Mutations in a minibinder against a bacterial UmuC domain-containing protein

Target, a bacterial UmuC domain-containing protein (possibly one domain of it): MDNTQKYAVIDLKSFYASVECILRKLDPLNTNLVVADESRTEKTICLAVSPALRSYNISGRLRLFELIQKVKTINYERLKIAKYFSAKSYNHLELINNPNLELDYIVAKPRMSTYIDYSSKISVFI

Starting minibinder, 73 residues: NDEDEEKEDELVYEALDILEKGLKKLMKLKKGNSEEDKKKYKKDRKKLRKMMDAFMKYLESGDIKYLKFIISQ

This is the structural model for those sequences.
Amino acid sequence: MDNTQKYAVIDLKSFYASVECILRKLDPLNTNLVVADESRTEKTICLAVSPALRSYNISGRLRLFELIQKVKTINYERLKIAKYFSAKSYNHLELINNPNLELDYIVAKPRMSTYIDYSSKISVFI
Amino acid sequence: NDEDEEKEDELVYEALDILEKGLKKLMKLKKGNSEEDKKKYKKDRKKLRKMMDAFMKYLESGDIKYLKFIISQ
């Protein structure tokens, strides 16, 4: 499958997350995804946070455990309104249109060599 | 302790800023068509790859010497 598409990516802070979305054939603008290596510790730094996930007032510079706690808080508030969750979703468009979806996200392990390779295939505007 | 962790965080973000600036430079050089741009692209790509390899070793080991390597570039 050809995974090369041109994107107008304005924020380089989300570049690694955008590549991980593209590799999974997901929309980089509407997918909740974080790039972090959770294998050692949740204190690890998040290398990138997708634009969709940042739209929930989540910082682009945080440790994984801080993201975990922030999402728990967001879902606590969502549950108070919705009363129940019917499923989880990492799709931002689904989440804004259905309050009964629990906010979820993808954790992608860093692939720094891959990100260099993709920098020649993706157009980025600053 | 908390002071050491905050200092390590500063090194991590400084290294990440350097990597991001390196990626931006490569993208600008890739747009250029001159032979000078092509030679510089190849040189800068190799340098960035070494720094990104070092960052991965930092993630695997926790050893801040790899962050310092990136920052010294």

Two binder helices cover the site. Helix 1 runs from target I45 and the basic K43, R61 and R63 to a hydrophobic patch at target L12, F15 and Y16. Helix 2 lies against target L47, P110, M112 and I116 and forms salt bridges with target D117.

All structures and outcomes here are computed: a prediction, not a laboratory measurement, decides how each trial fares. Each trial mutates the best design so far and is compared with it, and mutations are carried forward only where stated.

Trial 1. E to D at position 5 and S to A at position 61 leave predicted binding about the same. The shorter acid in helix 1 loses the salt bridge to target K43, and the alanine gives up a marginal contact with target R40. Neither interaction appears essential.

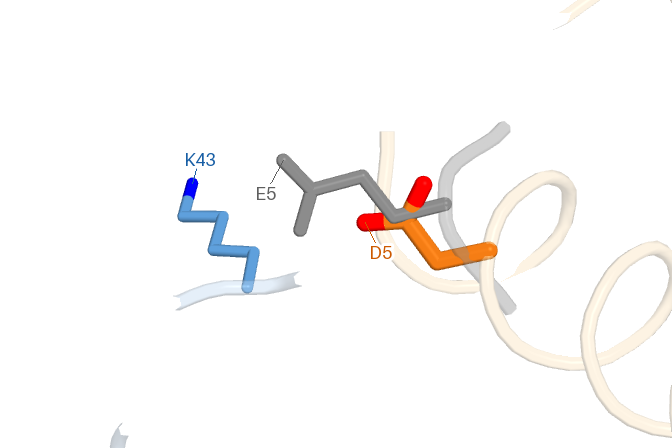
E to D at binder position 5 beside target K43, with the old side chain in gray, the new one in orange and the target in blue. In every panel, a dashed line is a polar contact in that particular model; the description keeps to bonds found in a majority of the models.

Trial 2. With L to I at position 16 and E to W at position 60, the design comes out far behind in the prediction. Binder L16 originally grazes target I45 and L47, and binder E60 grazes target R40. The mutant cannot be placed reliably on the target, so contacts do not explain the loss.

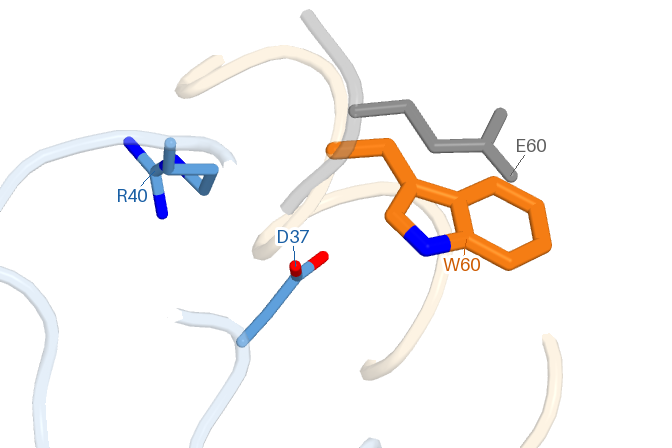
E to W at binder position 60, with target D37 and R40.

Trial 3. E to P at position 3 and K to E at position 24 are predicted to be harmless. Binder position 3 has no lasting contact before or after. Position 24 reverses its charge and stops touching target L12, which suggests that this contact contributes little.

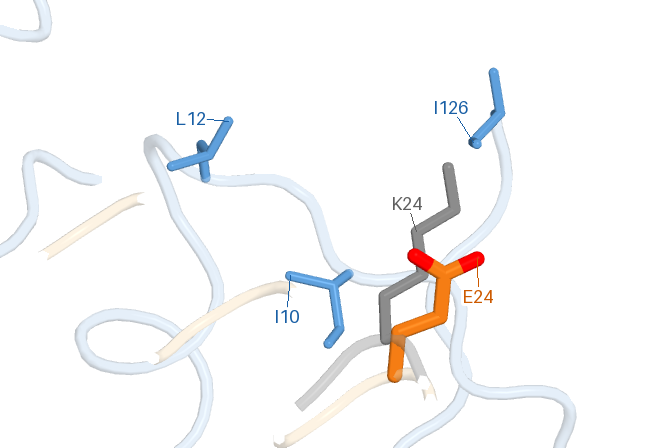
K to E at binder position 24, with target I10, L12 and I126.

Trial 4. M to V at position 52 and L to M at position 59 are expected to reduce affinity sharply. The valine keeps target M112 and I116 but no longer reaches Y16. The new methionine keeps target L47 and gains a backbone hydrogen bond with R40, but loses P110. Binder L23, M27 and R49 also lose some packing. A looser hydrophobic interface is a plausible cause, though the two mutations cannot be separated.

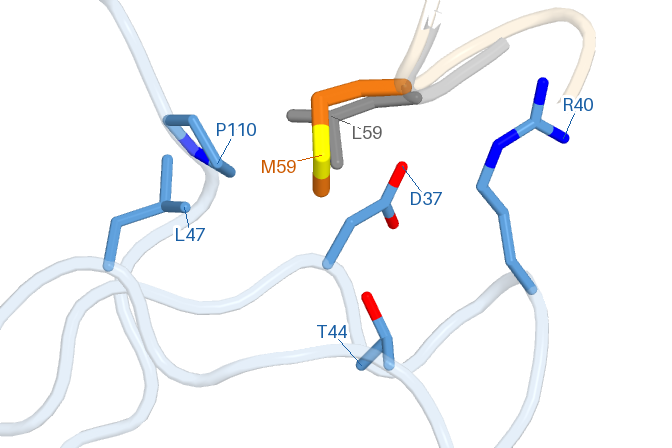
L to M at binder position 59, with target R40, L47 and P110.

Trial 5. A design with D to Y at position 9 and K to F at position 30 outperforms the starting design in silico. The tyrosine trades a salt bridge with target R63 for packing against target I45 and R63. The phenylalanine extends the lysine's contact with target S120 to S123 and V124, and binder L16 settles against target I45. The rings probably bury more surface toward the two ends of helix 1, although their shares are unknown. Both mutations are carried forward.

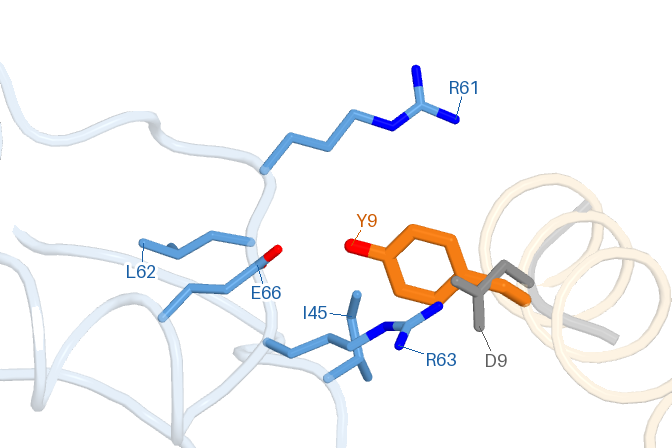
D to Y at binder position 9, with target I45, R61, L62 and R63.

Trial 6. L to K at position 23 and L to F at position 26 are predicted to weaken binding greatly. Beforehand, binder L23 rests on target F15 and Y16, while binder L26 only brushes target I116 and S119. No dependable bound arrangement emerges for the mutant. A charge on the aromatic patch could be costly, as could crowding by the phenylalanine.

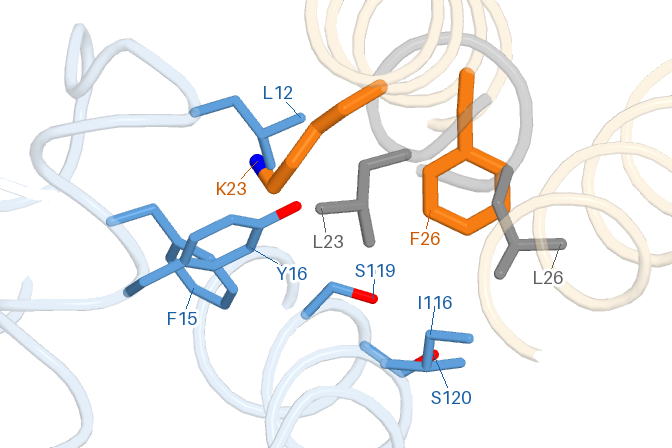
L to K at binder position 23 and L to F at position 26, with target F15, Y16, I116 and S119.

Trial 7. Y to Q at position 13 and I to V at position 18 come out level in the prediction. The glutamine stays against target R61 but loses the tyrosine's contact with target I45 and its hydrogen bond to the L62 backbone. Binder position 18 remains off the interface. New contacts may compensate: binder L16 and E20 engage target R61, and binder K24 reaches target I126.

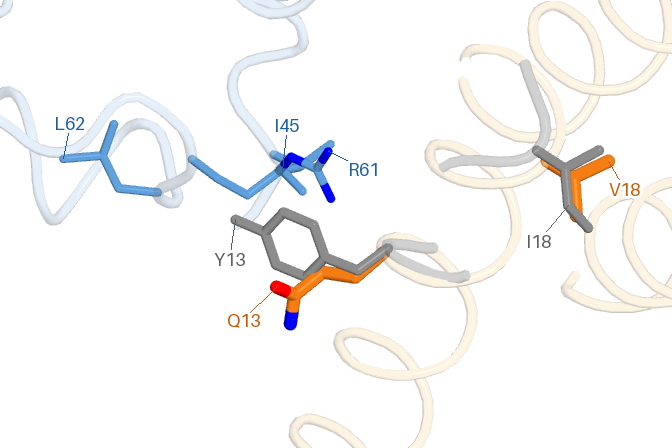
Y to Q at binder position 13 and I to V at position 18, with target I45, R61 and L62.

Trial 8. F to Y at position 30 and R to S at position 49 make little difference to expected affinity. The tyrosine retains only target S120. The serine loses the arginine's hydrogen bond to target S113, its salt bridge with D117 and most of its contact with I116. These interactions seem dispensable, perhaps because binder R45 also pairs with target D117.

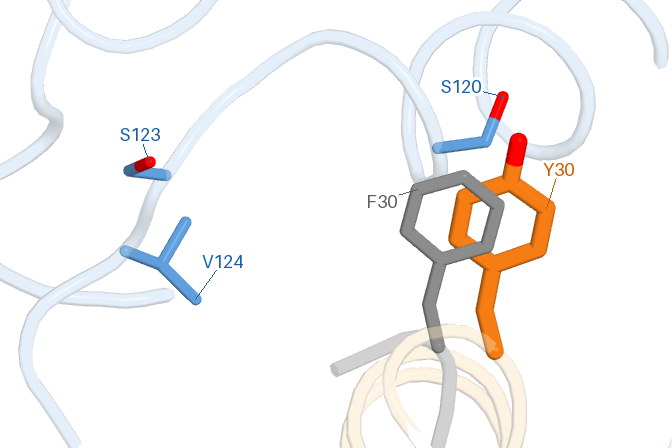
F to Y at binder position 30, with target S120, S123 and V124.

Trial 9. F to L at position 30 and G to K at position 62 are neutral in silico. The leucine holds target S120 but not S123 or V124, while the lysine, in a binder loop, leans on target R40. Together with trial 8, this suggests that position 30 does not strictly need phenylalanine.

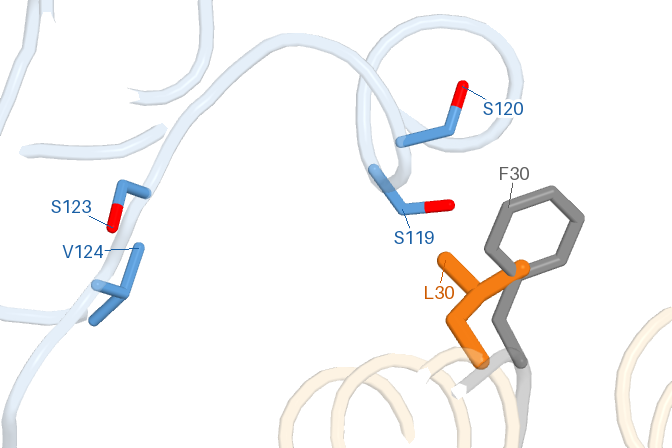
F to L at binder position 30, with target S120, S123 and V124.

Trial 10. L to N at position 26 and L to M at position 59 are predicted to be harmful. The polar asparagine loses a faint contact with target I116. As in trial 4, the methionine gains a backbone hydrogen bond with target R40 but leaves P110. The repetition hints that branched leucine fits this surface better, though the methionine is never tested alone.

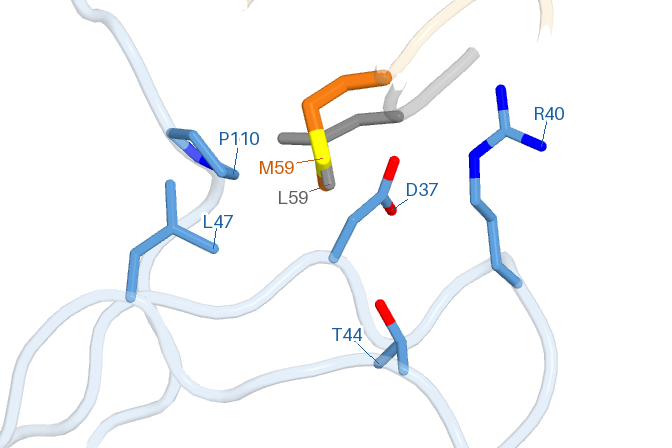
L to M at binder position 59, with target R40, L47 and P110.

Trial 11. With M to V at position 52 and M to I at position 56, the design underperforms in silico by a wide margin. Position 52 still touches target M112 and I116, but position 56 loses target P110 and keeps only M112. Helix 1 gains hydrogen bonds, yet binder L16 parts from target I45 and binder M27 from target F15. Beta-branched residues have less reach than methionine and suit helices less well, and either property could contribute.

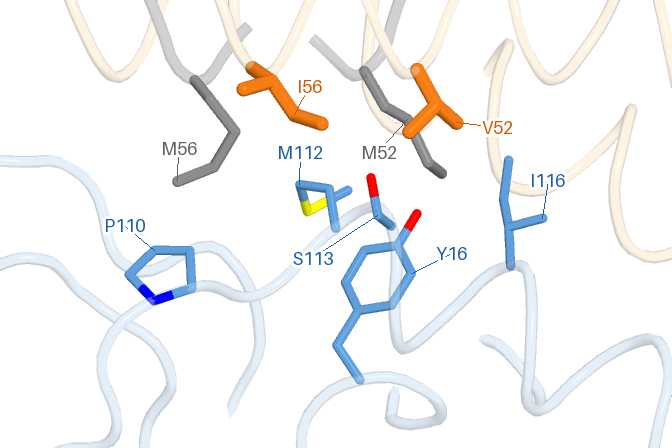
M to V at binder position 52 and M to I at position 56, with target P110, M112 and I116.

Trial 12. V to A at position 12 and Y to Q at position 13 are expected to enhance affinity greatly. The alanine keeps the contact with target I45, while the glutamine again keeps only target R61. Binder Y9 now lies against target L62 and hydrogen bonds to the backbone of target R61, and binder E5 adds packing with target K43. Smaller side chains may let helix 1 seat more closely. The same glutamine brings no gain in trial 7, which points to the alanine or to the combination. Both mutations are carried forward.

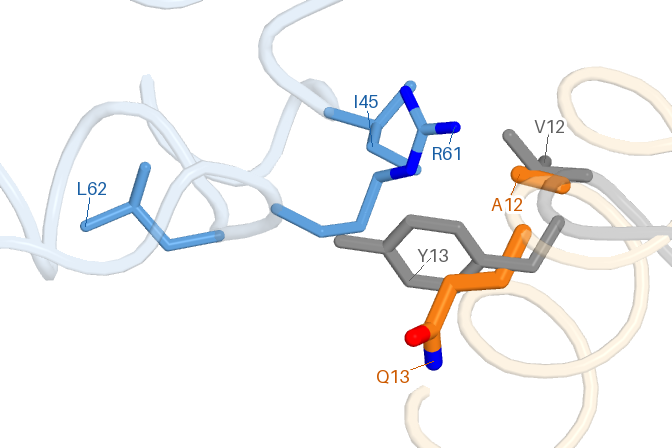
V to A at binder position 12 and Y to Q at position 13, with target I45, R61 and L62.

Trial 13. E to D at position 20 and S to T at position 61 roughly match the best design so far in the prediction. The aspartate preserves the salt bridge with target R61 but no longer reaches target L12, and binder Q13 loses its contact with target R61. Binder position 61 stays at the fringe, near target R40.

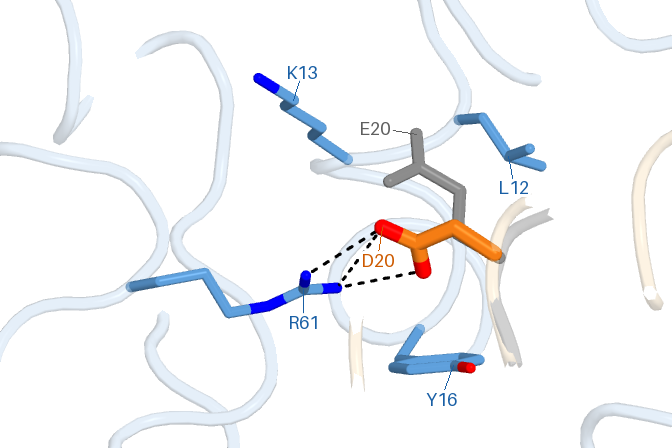
E to D at binder position 20, with target L12 and R61.

Trial 14. M to L at position 27 and L to F at position 48 are predicted to weaken binding. The methionine spans target L12, F15 and S119, whereas the leucine reaches only S119. Position 48 touches target I116 with either side chain. Lost coverage of the hydrophobic patch is a likely cause, but a cost from the bulkier phenylalanine cannot be excluded.

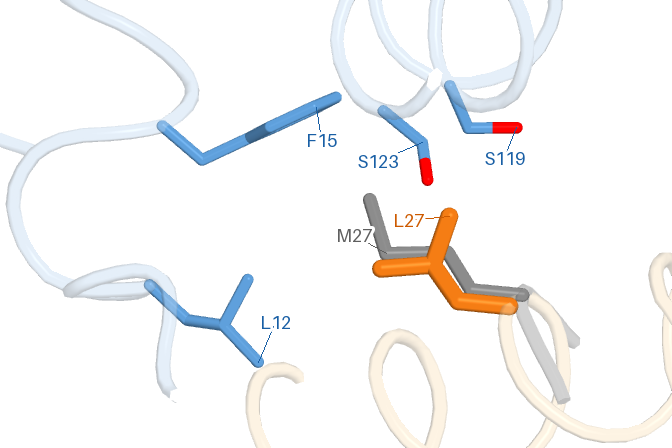
M to L at binder position 27, with target L12, F15 and S119.

Trial 15. E to D at position 20 and E to D at position 60 leave expected affinity essentially unchanged. This time binder D20 keeps both target L12 and the salt bridge with target R61, so either acid appears to serve. Binder D60 sits near the like charge of target D37 without an evident penalty.

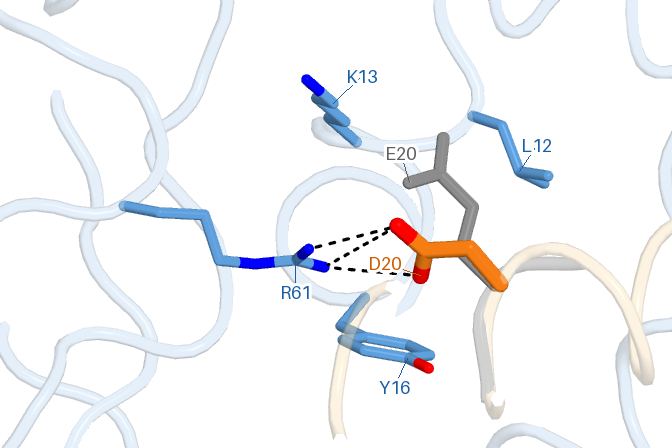
E to D at binder position 20, with target L12, K13, Y16 and R61.

Trial 16. Y to D at position 9 and L to W at position 59 put the design far behind in the prediction. The aspartate restores the original salt bridge with target R63 but forfeits the tyrosine's packing and backbone hydrogen bond. Binder E6, A12 and Q13 lose contacts too. The tryptophan keeps the leucine's contacts and adds packing against target A36, D37, R40 and I45. That wider footprint may fail to offset the loss of the tyrosine, or may itself disturb the fit.

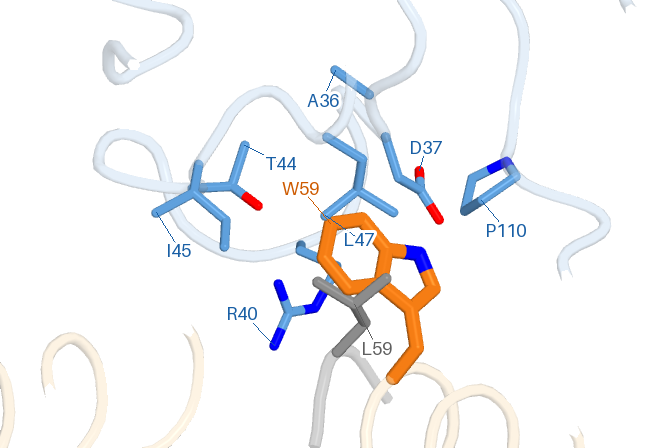
L to W at binder position 59, with target A36, D37, R40, I45, L47 and P110.

Trial 17. M to V at position 27 and L to P at position 59 are predicted to be very harmful. The valine exchanges target L12, F15 and S119 for S123. The proline leaves target L47 and P110 for D37 and may also distort helix 2. Both helices give up hydrophobic contacts, which probably accounts for the drop.

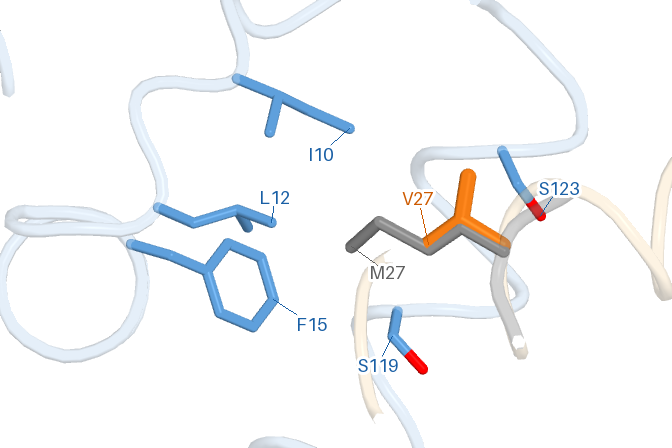
M to V at binder position 27, with target L12, F15, S119 and S123.

Trial 18. E to R at position 60 and S to N at position 61 have no clear effect on predicted binding. Both positions only skim target R40 before and after, which may be why even a charge reversal is tolerated.

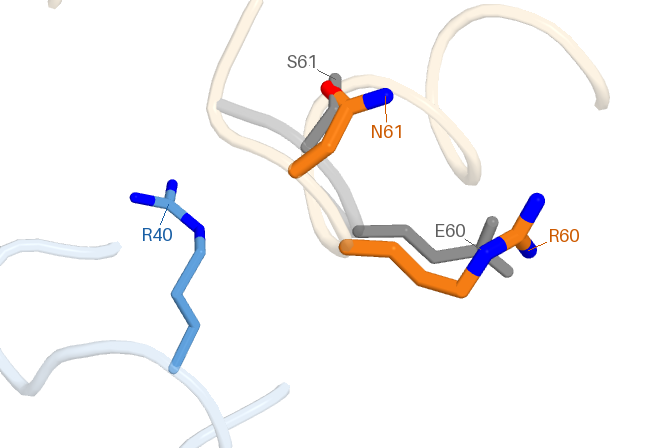
E to R at binder position 60 and S to N at position 61, with target R40.

The best design overall comes from trial 12. It carries D to Y at position 9, V to A at position 12, Y to Q at position 13 and K to F at position 30. It comes out far ahead of the start in the prediction, and its interface is modelled with confidence.

Final design: NDEDEEKEYELAQEALDILEKGLKKLMKLFKGNSEEDKKKYKKDRKKLRKMMDAFMKYLESGDIKYLKFIISQ

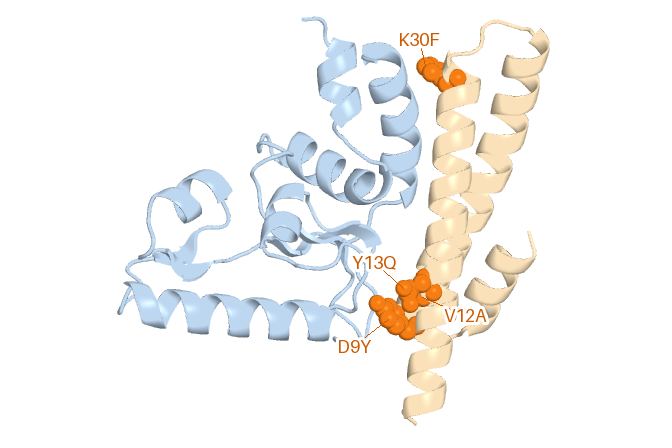
The whole final complex, with the target in pale blue, the binder in pale orange and the side chains that differ from the start as orange spheres.

On helix 1, the predictions favor a tyrosine at binder position 9 against target I45, L62 and R63, together with a small residue at binder position 12 and glutamine at 13. Acids at binder positions 17 and 20 pair with target R61. Further along, they favor leucine at 23 and a long, flexible methionine at 27 over the target's L12 and F15 patch. Binder position 30 accepts phenylalanine, tyrosine or leucine.

On helix 2, they favor methionines at binder positions 52 and 56 and leucine at 59, which together cover target L47, P110, M112 and I116. The salt bridges from binder positions 5 and 49 appear expendable, and positions 24, 61 and 62 tolerate the changes tried.

The changes to avoid are a charge at binder position 23, shorter branched residues at 27, 52 or 56, and replacement of the leucines at 26 or 59. Isoleucine at 16 with tryptophan at 60 is also disfavored. Because every trial pairs two mutations, these preferences for single positions remain inferences.